The starting design is a 69-residue helical minibinder that rests its first and fourth helices against its target, an ATPase AAA-type core domain-containing protein.

Target sequence: MDNPFLFIVPRKDEKIINMKKFRENLREELDKCIKGGVVISLVGDYGSGKTLLLREVKRYAKRRKNCEVIEFNVAHDILDKVFSLREEKKDVIIFIDQFDLLAGADEEHFKNILEALRGKTIEGMTFVIALTPSTLKYISKLDKGFYNMLRKFEIPPLSYEDAKKLIITRLNEVREKESDSLAPFTEEEVRELYEKSKGNPRLLLLLCSSLYDRKMR

Starting binder sequence: DEEVERLYLFLKAVANFFKKYGLLSDEALTELRALGASGATREQLIDFYKKYFAPYFKSLEELVEFASQ

A model of the two together, with the target as the first chain:
Amino acid sequence: MDNPFLFIVPRKDEKIINMKKFRENLREELDKCIKGGVVISLVGDYGSGKTLLLREVKRYAKRRKNCEVIEFNVAHDILDKVFSLREEKKDVIIFIDQFDLLAGADEEHFKNILEALRGKTIEGMTFVIALTPSTLKYISKLDKGFYNMLRKFEIPPLSYEDAKKLIITRLNEVREKESDSLAPFTEEEVRELYEKSKGNPRLLLLLCSSLYDRKMR
Amino acid sequence: DEEVERLYLFLKAVANFFKKYGLLSDEALTELRALGASGATREQLIDFYKKYFAPYFKSLEELVEFASQ
């Protein structure tokens, strides 16, 4: 019997169904700030949906005319890459993937990266980064100027109703006929899983996976 | 050894996250710190993973994928 909750990593073709207002606000801010020199930050803990949202924002930016999307990987040469950026006649949006890994590196190196990003932002470039709340707090202590430059978009937790929809959607992947039932889970069990997860989608799926295995063995 | 240090720092970060959600105890974090202080081997870190994370994940790679998002 296949466990429908084992797919905790977002699939390549997966679309974000929830957070419609949050996503609209994020796209509107991107449109306003693409020429203004800004750092857009997606703030969320592990499993909150940062990767799926970042992927969506990249796709949105790539569809824009006269807009160049640049993606930086976290590597030893990140400073050189940042310093090589030049002012262009068209809009440039730079995505830095796995930005939190830089926060785990040498503190002085991280400070230098923040200073370089702040400088390029003042010159008119736009950056999009994803951060955990811990990294955001660390930045606020290391470089208040950079911290204050961030346009912070905190990823909301799932509502209880959206958590139920996610669970039902996953259960329906292994059902012969679609249903609104939470079986094999009880309503009380689902509420408990939701509360433990604090609305974190991947943590919810992880907890569901564990309970499903116990019930179906 | 550079790989082992990365694995240690990774497990430390994820253990703190699981502690935040009540899925690990302070005793588990203390155990991990003790391993780091004595110069943890890869085998000791894998044993730590098996003790505390294998109930949730089918492999260390799955834990890495969970945490990379």

Every structure and binding outcome here is a computational prediction, and none comes from an experiment.

On the binder's helix 1, F17 lies against target D45 and Y46, K20 forms a salt bridge with D45, and Y21 meets target S197, K198 and L203. Binder F18, Y56 and F57 gather around target L206, while F66 on helix 4 touches target I8 and R202. This design is the current lead until a variant outscores it.

The first variant is A13G, at a helix 1 alanine that only grazes target Y46. The swap is predicted to be neutral and is not kept. Glycine grazes the same ring, and binder V14 now rests on it, so the alanine's methyl group seems to contribute little.

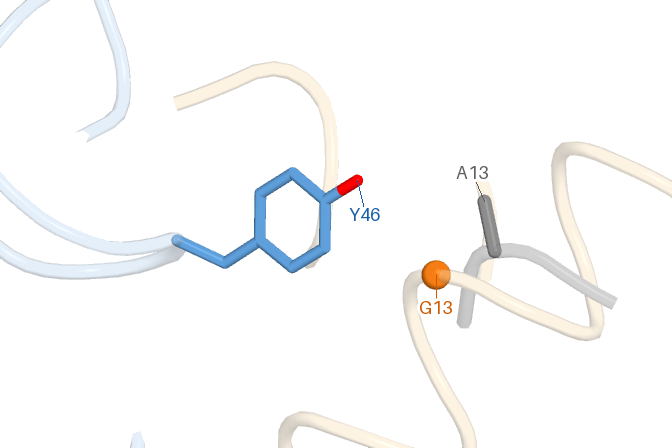
A13G beside target Y46, with the old side chain in gray, the new one in orange and target residues in blue. In every panel, a dashed line is a polar contact in that particular model; the text goes by what most predictions agree on, which may be fewer bonds.

F18M replaces a helix 1 ring that sits on target L206. Computed binding holds about level, and the lead stays. Methionine finds no lasting partner and binder Y56 leaves L206, while binder E2 gains a hydrogen bond to target H76. The changes may offset each other.

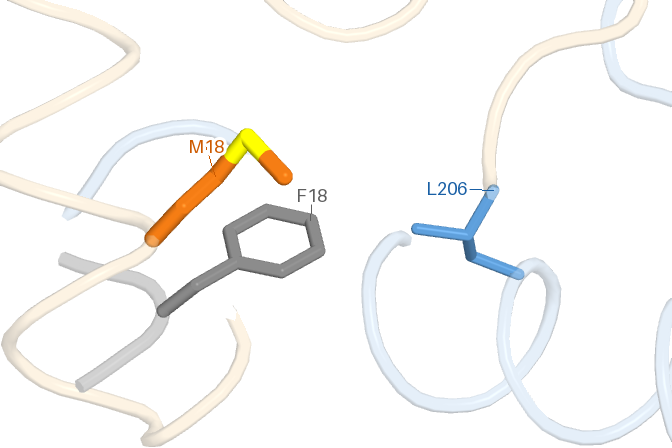
F18M shown with target L206.

Next, A13F on helix 1 joins E62I and A67H on helix 4. Both alanines brush target Y46, and the glutamate brushes target L6. The set is expected to hurt. No reliable bound arrangement emerges, so there are no new contacts to interpret, though two larger side chains near Y46 could crowd it.

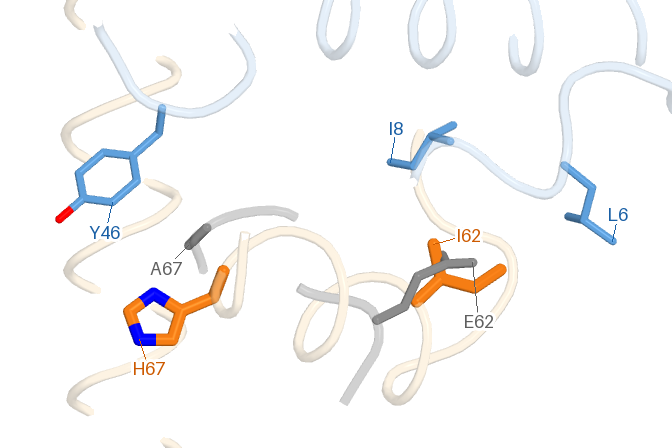
E62I and A67H with target L6, I8 and Y46.

F18Y and Y21W enlarge two helix 1 rings, the first on target L206 and the second on target S197, K198 and L203. This variant scores below the lead and cannot be placed with confidence. The surface may lack room for the added bulk, but neither swap can be blamed alone.

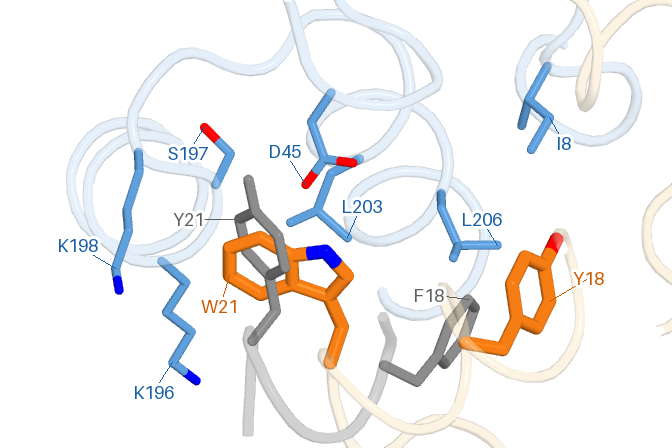
F18Y and Y21W among target residues including S197, K198, L203 and L206.

F17Q puts a polar amide in place of the helix 1 ring lying against target D45 and Y46. Computed binding goes up sharply, making this the current lead. Glutamine keeps both contacts and adds a hydrogen bond to the Y46 backbone. Binder Y21 now reaches target D45 and hydrogen-bonds to N200, and binder E62 settles on target L206 as Y56 lets go. A likely reason is that this target loop exposes polar groups that an amide can satisfy and a phenyl ring cannot.

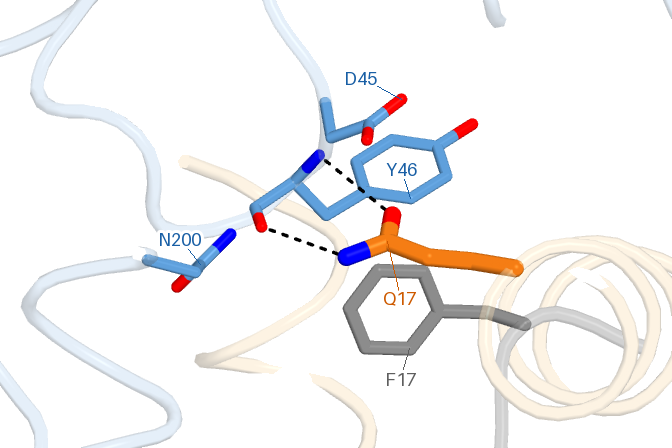
F17Q with target D45, Y46 and N200.

With Q17 in place, Y21N, F57Y and F66Q change three aromatic residues. In the lead, Y21 hydrogen-bonds to target D45 and N200, loop residue F57 touches target L206, and F66 spreads across target Y46, G47, R202, L203 and L206. The combination is predicted to be severely damaging, with no dependable pose. Losing the two broadly engaged rings at 21 and 66 is a plausible cause, although the individual effects are not separated.

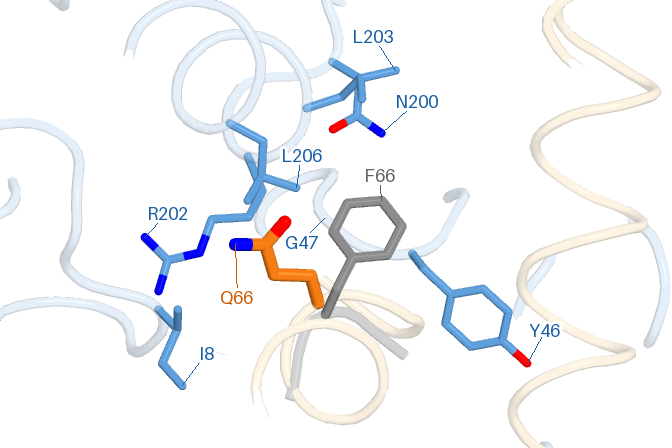
F66Q, with the variant laid onto the earlier design's pose, near target Y46, G47, R202, L203 and L206.

Another variant pairs F10Y on helix 1 with K58R in a loop. F10 rests on target L101, while K58 touches target L6 and forms a salt bridge with D213. The pair is predicted to be tolerated, without displacing the lead. Those contacts survive, and Y10 and R58 add hydrogen bonds to target Q98 and S209, respectively. Such bonds may gain little when they merely replace bonds to water.

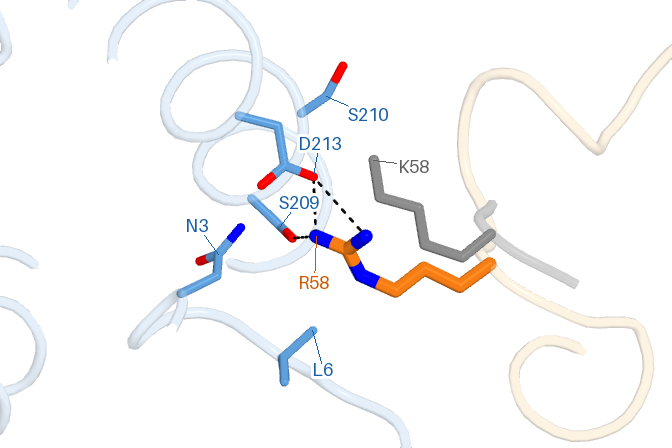
K58R with target residues including L6, S209 and D213.

S68R lengthens a helix 4 residue that hydrogen-bonds to target Q98. It scores about even with the lead and is set aside. Arginine lies against Q98 and shares a hydrogen bond with it involving the backbone, apparently a fair exchange.

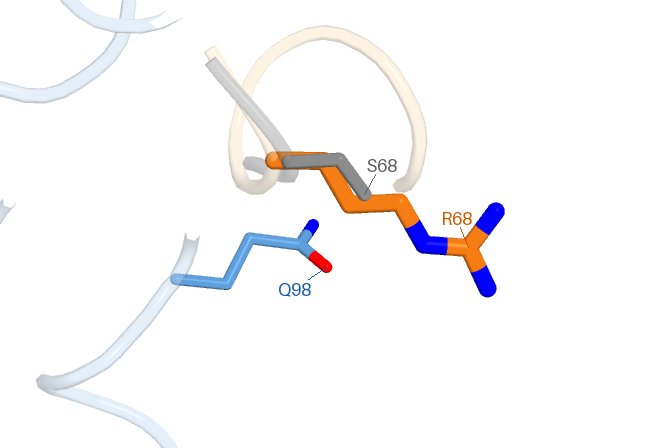
S68R beside target Q98.

K12L, L23I and Q69V arrive together. K12 on helix 1 has no regular target partner, and loop residues L23 and Q69 touch target L203 and P10, respectively. Computed binding goes down steeply. L12 remains unengaged and I23 keeps L203, while V69 meets target T51 and bonds backbone to backbone with G47. Elsewhere, binder Y21 loses its bond to target N200, and binder K58 loses both L6 and the D213 salt bridge. These scattered losses suggest a shift in seating that cannot be traced to one swap.

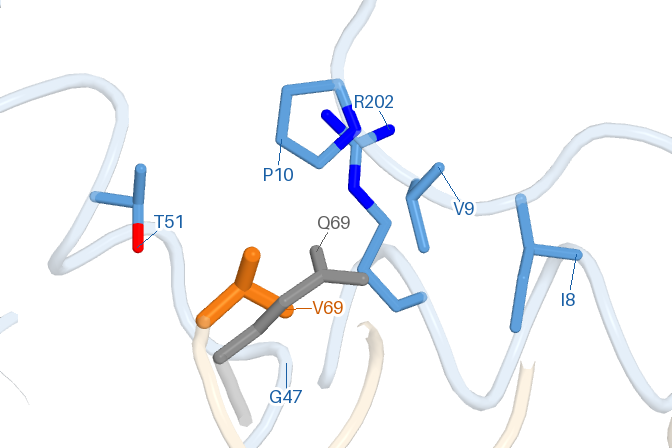
Q69V with target residues including P10, G47 and T51.

K20I exchanges the helix 1 lysine paired with target D45 for a branched hydrocarbon. The swap is predicted to be deleterious. Isoleucine only skims target S134, and the bond from binder Y21 to target N200 disappears, although binder L9 picks up target A105. Leaving the acidic D45 without its positive partner probably accounts for the decline.

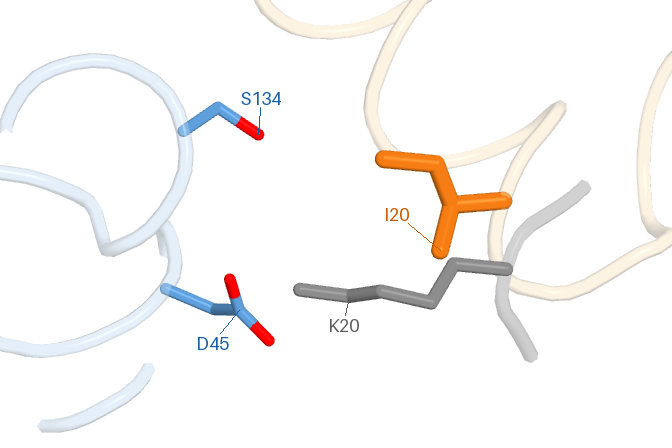
K20I with target D45 and S134.

E5R reverses the charge of a helix 1 residue with no consistent target contact. Computed binding is essentially unchanged, and E5 stays. Arginine just reaches target G104, so this position seems too peripheral for its charge to matter much.

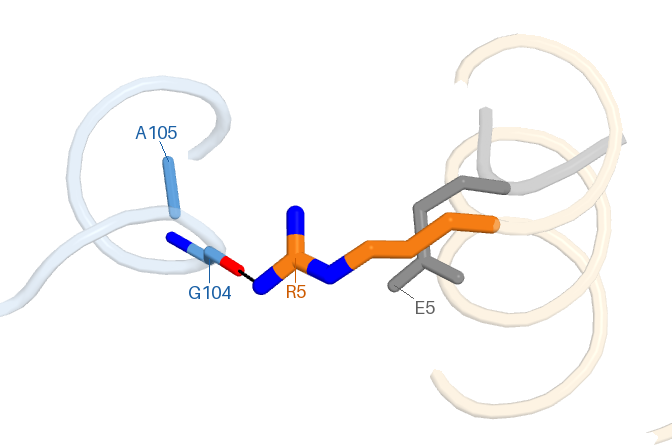
E5R near target G104 and A105.

Y21S is then combined with E65K on helix 4. The tyrosine hydrogen-bonds to target D45 and N200 and lies along S197, K198 and L203, whereas the glutamate only brushes target I8 and V9. The variant scores far below the lead. S21 makes only glancing contact with target K196, K198 and L203, as K65 does with target F7. Binder E62 loses target L206, while binder E2 gains target H76. The missing tyrosine is the likelier cause, given how much it touched, but E65K may contribute.

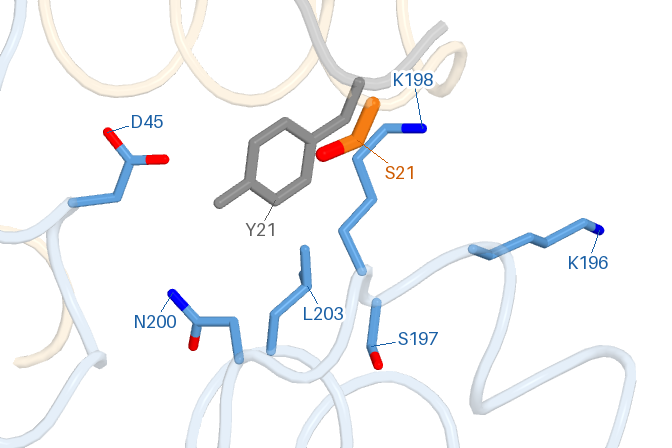
Y21S among target residues including D45, S197, K198, N200 and L203.

F10Y, A13G and S68R now return as a group. In the lead, F10 sits on target L101, A13 sits on target Y46, and S68 hydrogen-bonds to target Q98. Together the swaps are predicted to be advantageous, and all three carry forward. Y10 keeps L101, G13 eases off Y46, and R68 lies on Q98 with a backbone hydrogen bond to target T51. Binder Y21 loses its bond to target N200, so that bond appears dispensable. Each swap appeared earlier in a neutral variant. Small effects may add up, but the contacts do not clearly explain the gain.

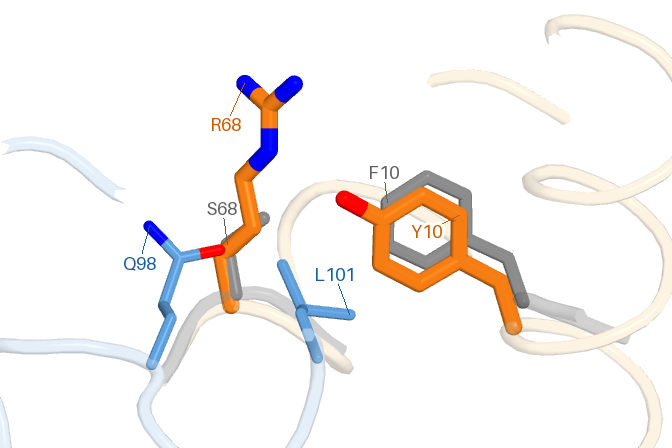
S68R and F10Y with target Q98 and L101.

Q17K puts a positive charge where glutamine touches target D45 and Y46 and bonds to the Y46 backbone. It is expected to hurt badly, and the binder has no convincing placement. Lysine might look like a natural partner for D45, yet glutamine outscores both lysine and phenylalanine here. The site seems to reward the amide's particular reach and hydrogen-bonding geometry.

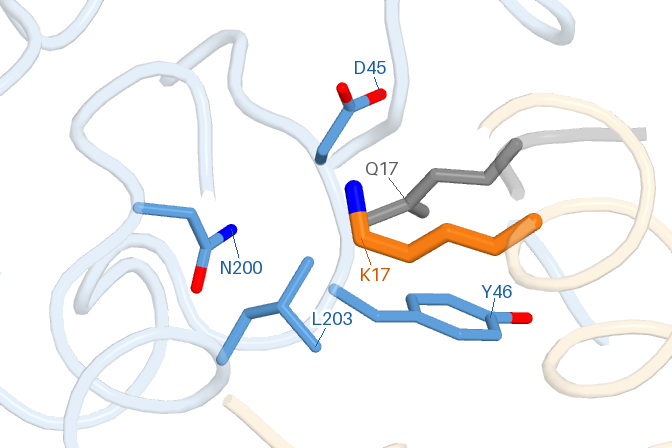
Q17K with target D45, Y46, N200 and L203.

L29P changes a helix 2 residue with no stable target contact, and its companion E65A trims a helix 4 residue now resting on target V9. The pair is predicted to be beneficial and becomes the current lead. P29 still has no steady partner, while A65 meets target I8. Binder R6 gains a hydrogen bond to the backbone of target V74, binder L9 reaches target L101, and binder Q69 trades target P10 for a backbone-to-backbone bond with G49. Alanine may suit this hydrophobic patch, or proline may adjust the binder's fold, but neither is tested alone.

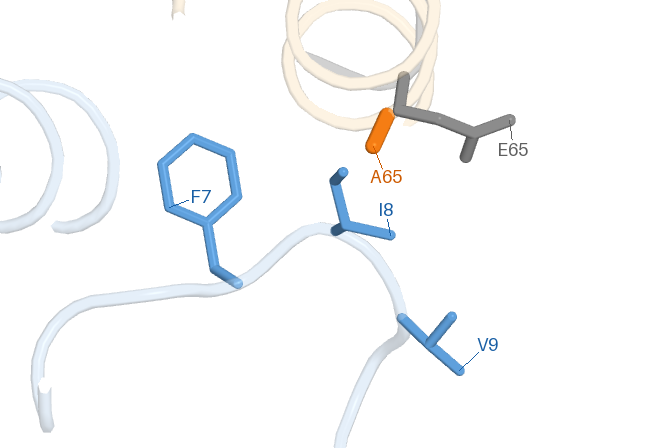
E65A beside target F7, I8 and V9.

K58R by itself revisits the loop lysine that touches target L6 and pairs with D213. The swap is predicted to be neutral, so lysine stays. Arginine preserves both contacts and again adds a hydrogen bond to target S209, suggesting that either long, positive side chain serves.

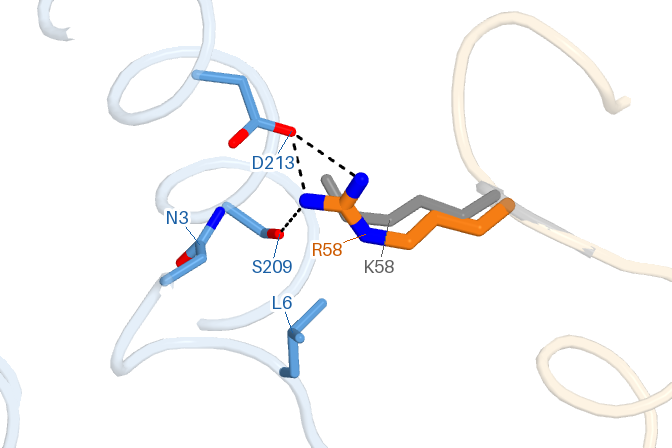
K58R with target N3, L6, S209 and D213.

The best design overall carries F10Y, A13G, F17Q, L29P, E65A and S68R. Its computed binding is far above that of the start, and its interface is predicted with confidence.

Final binder sequence: DEEVERLYLYLKGVANQFKKYGLLSDEAPTELRALGASGATREQLIDFYKKYFAPYFKSLEELVAFARQ

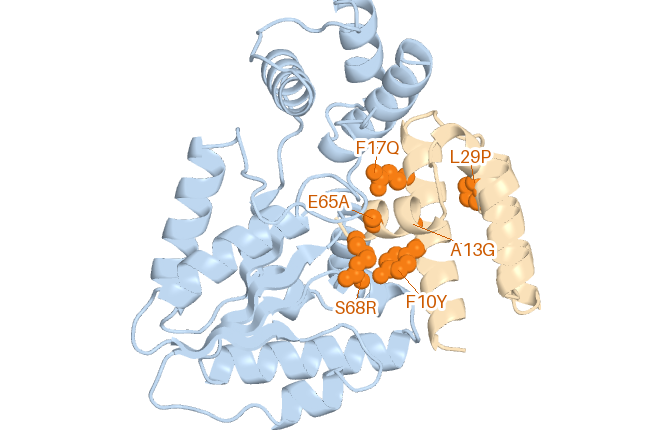
The whole final complex, with the target in pale blue, the binder in pale orange and side chains that differ from the start as orange spheres.

Against this target, the predictions favor a precise polar fit around D45 and Y46. The binder supplies it with glutamine at 17 to bond to the target backbone, lysine at 20 for the salt bridge, and tyrosine at 21 to bond to D45 while covering target K198 and L203. Single swaps support the first two choices, whereas the case for Y21 rests on its contacts and on combined swaps.

Around that center, the modelled interface favors hydrophobic cover, with binder F66 on target Y46, R202 and L203, binder F57 on target L206, and a ring at 10 on target L101. A positive residue at 58 complements target D213. Small residues at 13 and 65, arginine at 68 and proline at 29 are favored as parts of combinations. The predictions argue against phenylalanine or lysine at 17 and against a hydrophobic replacement for K20. They also disfavor combinations that resize Y21, remove the ring at 66 or add bulk at 13 and 67, and they suggest that an extra hydrogen bond at the rim is not enough by itself.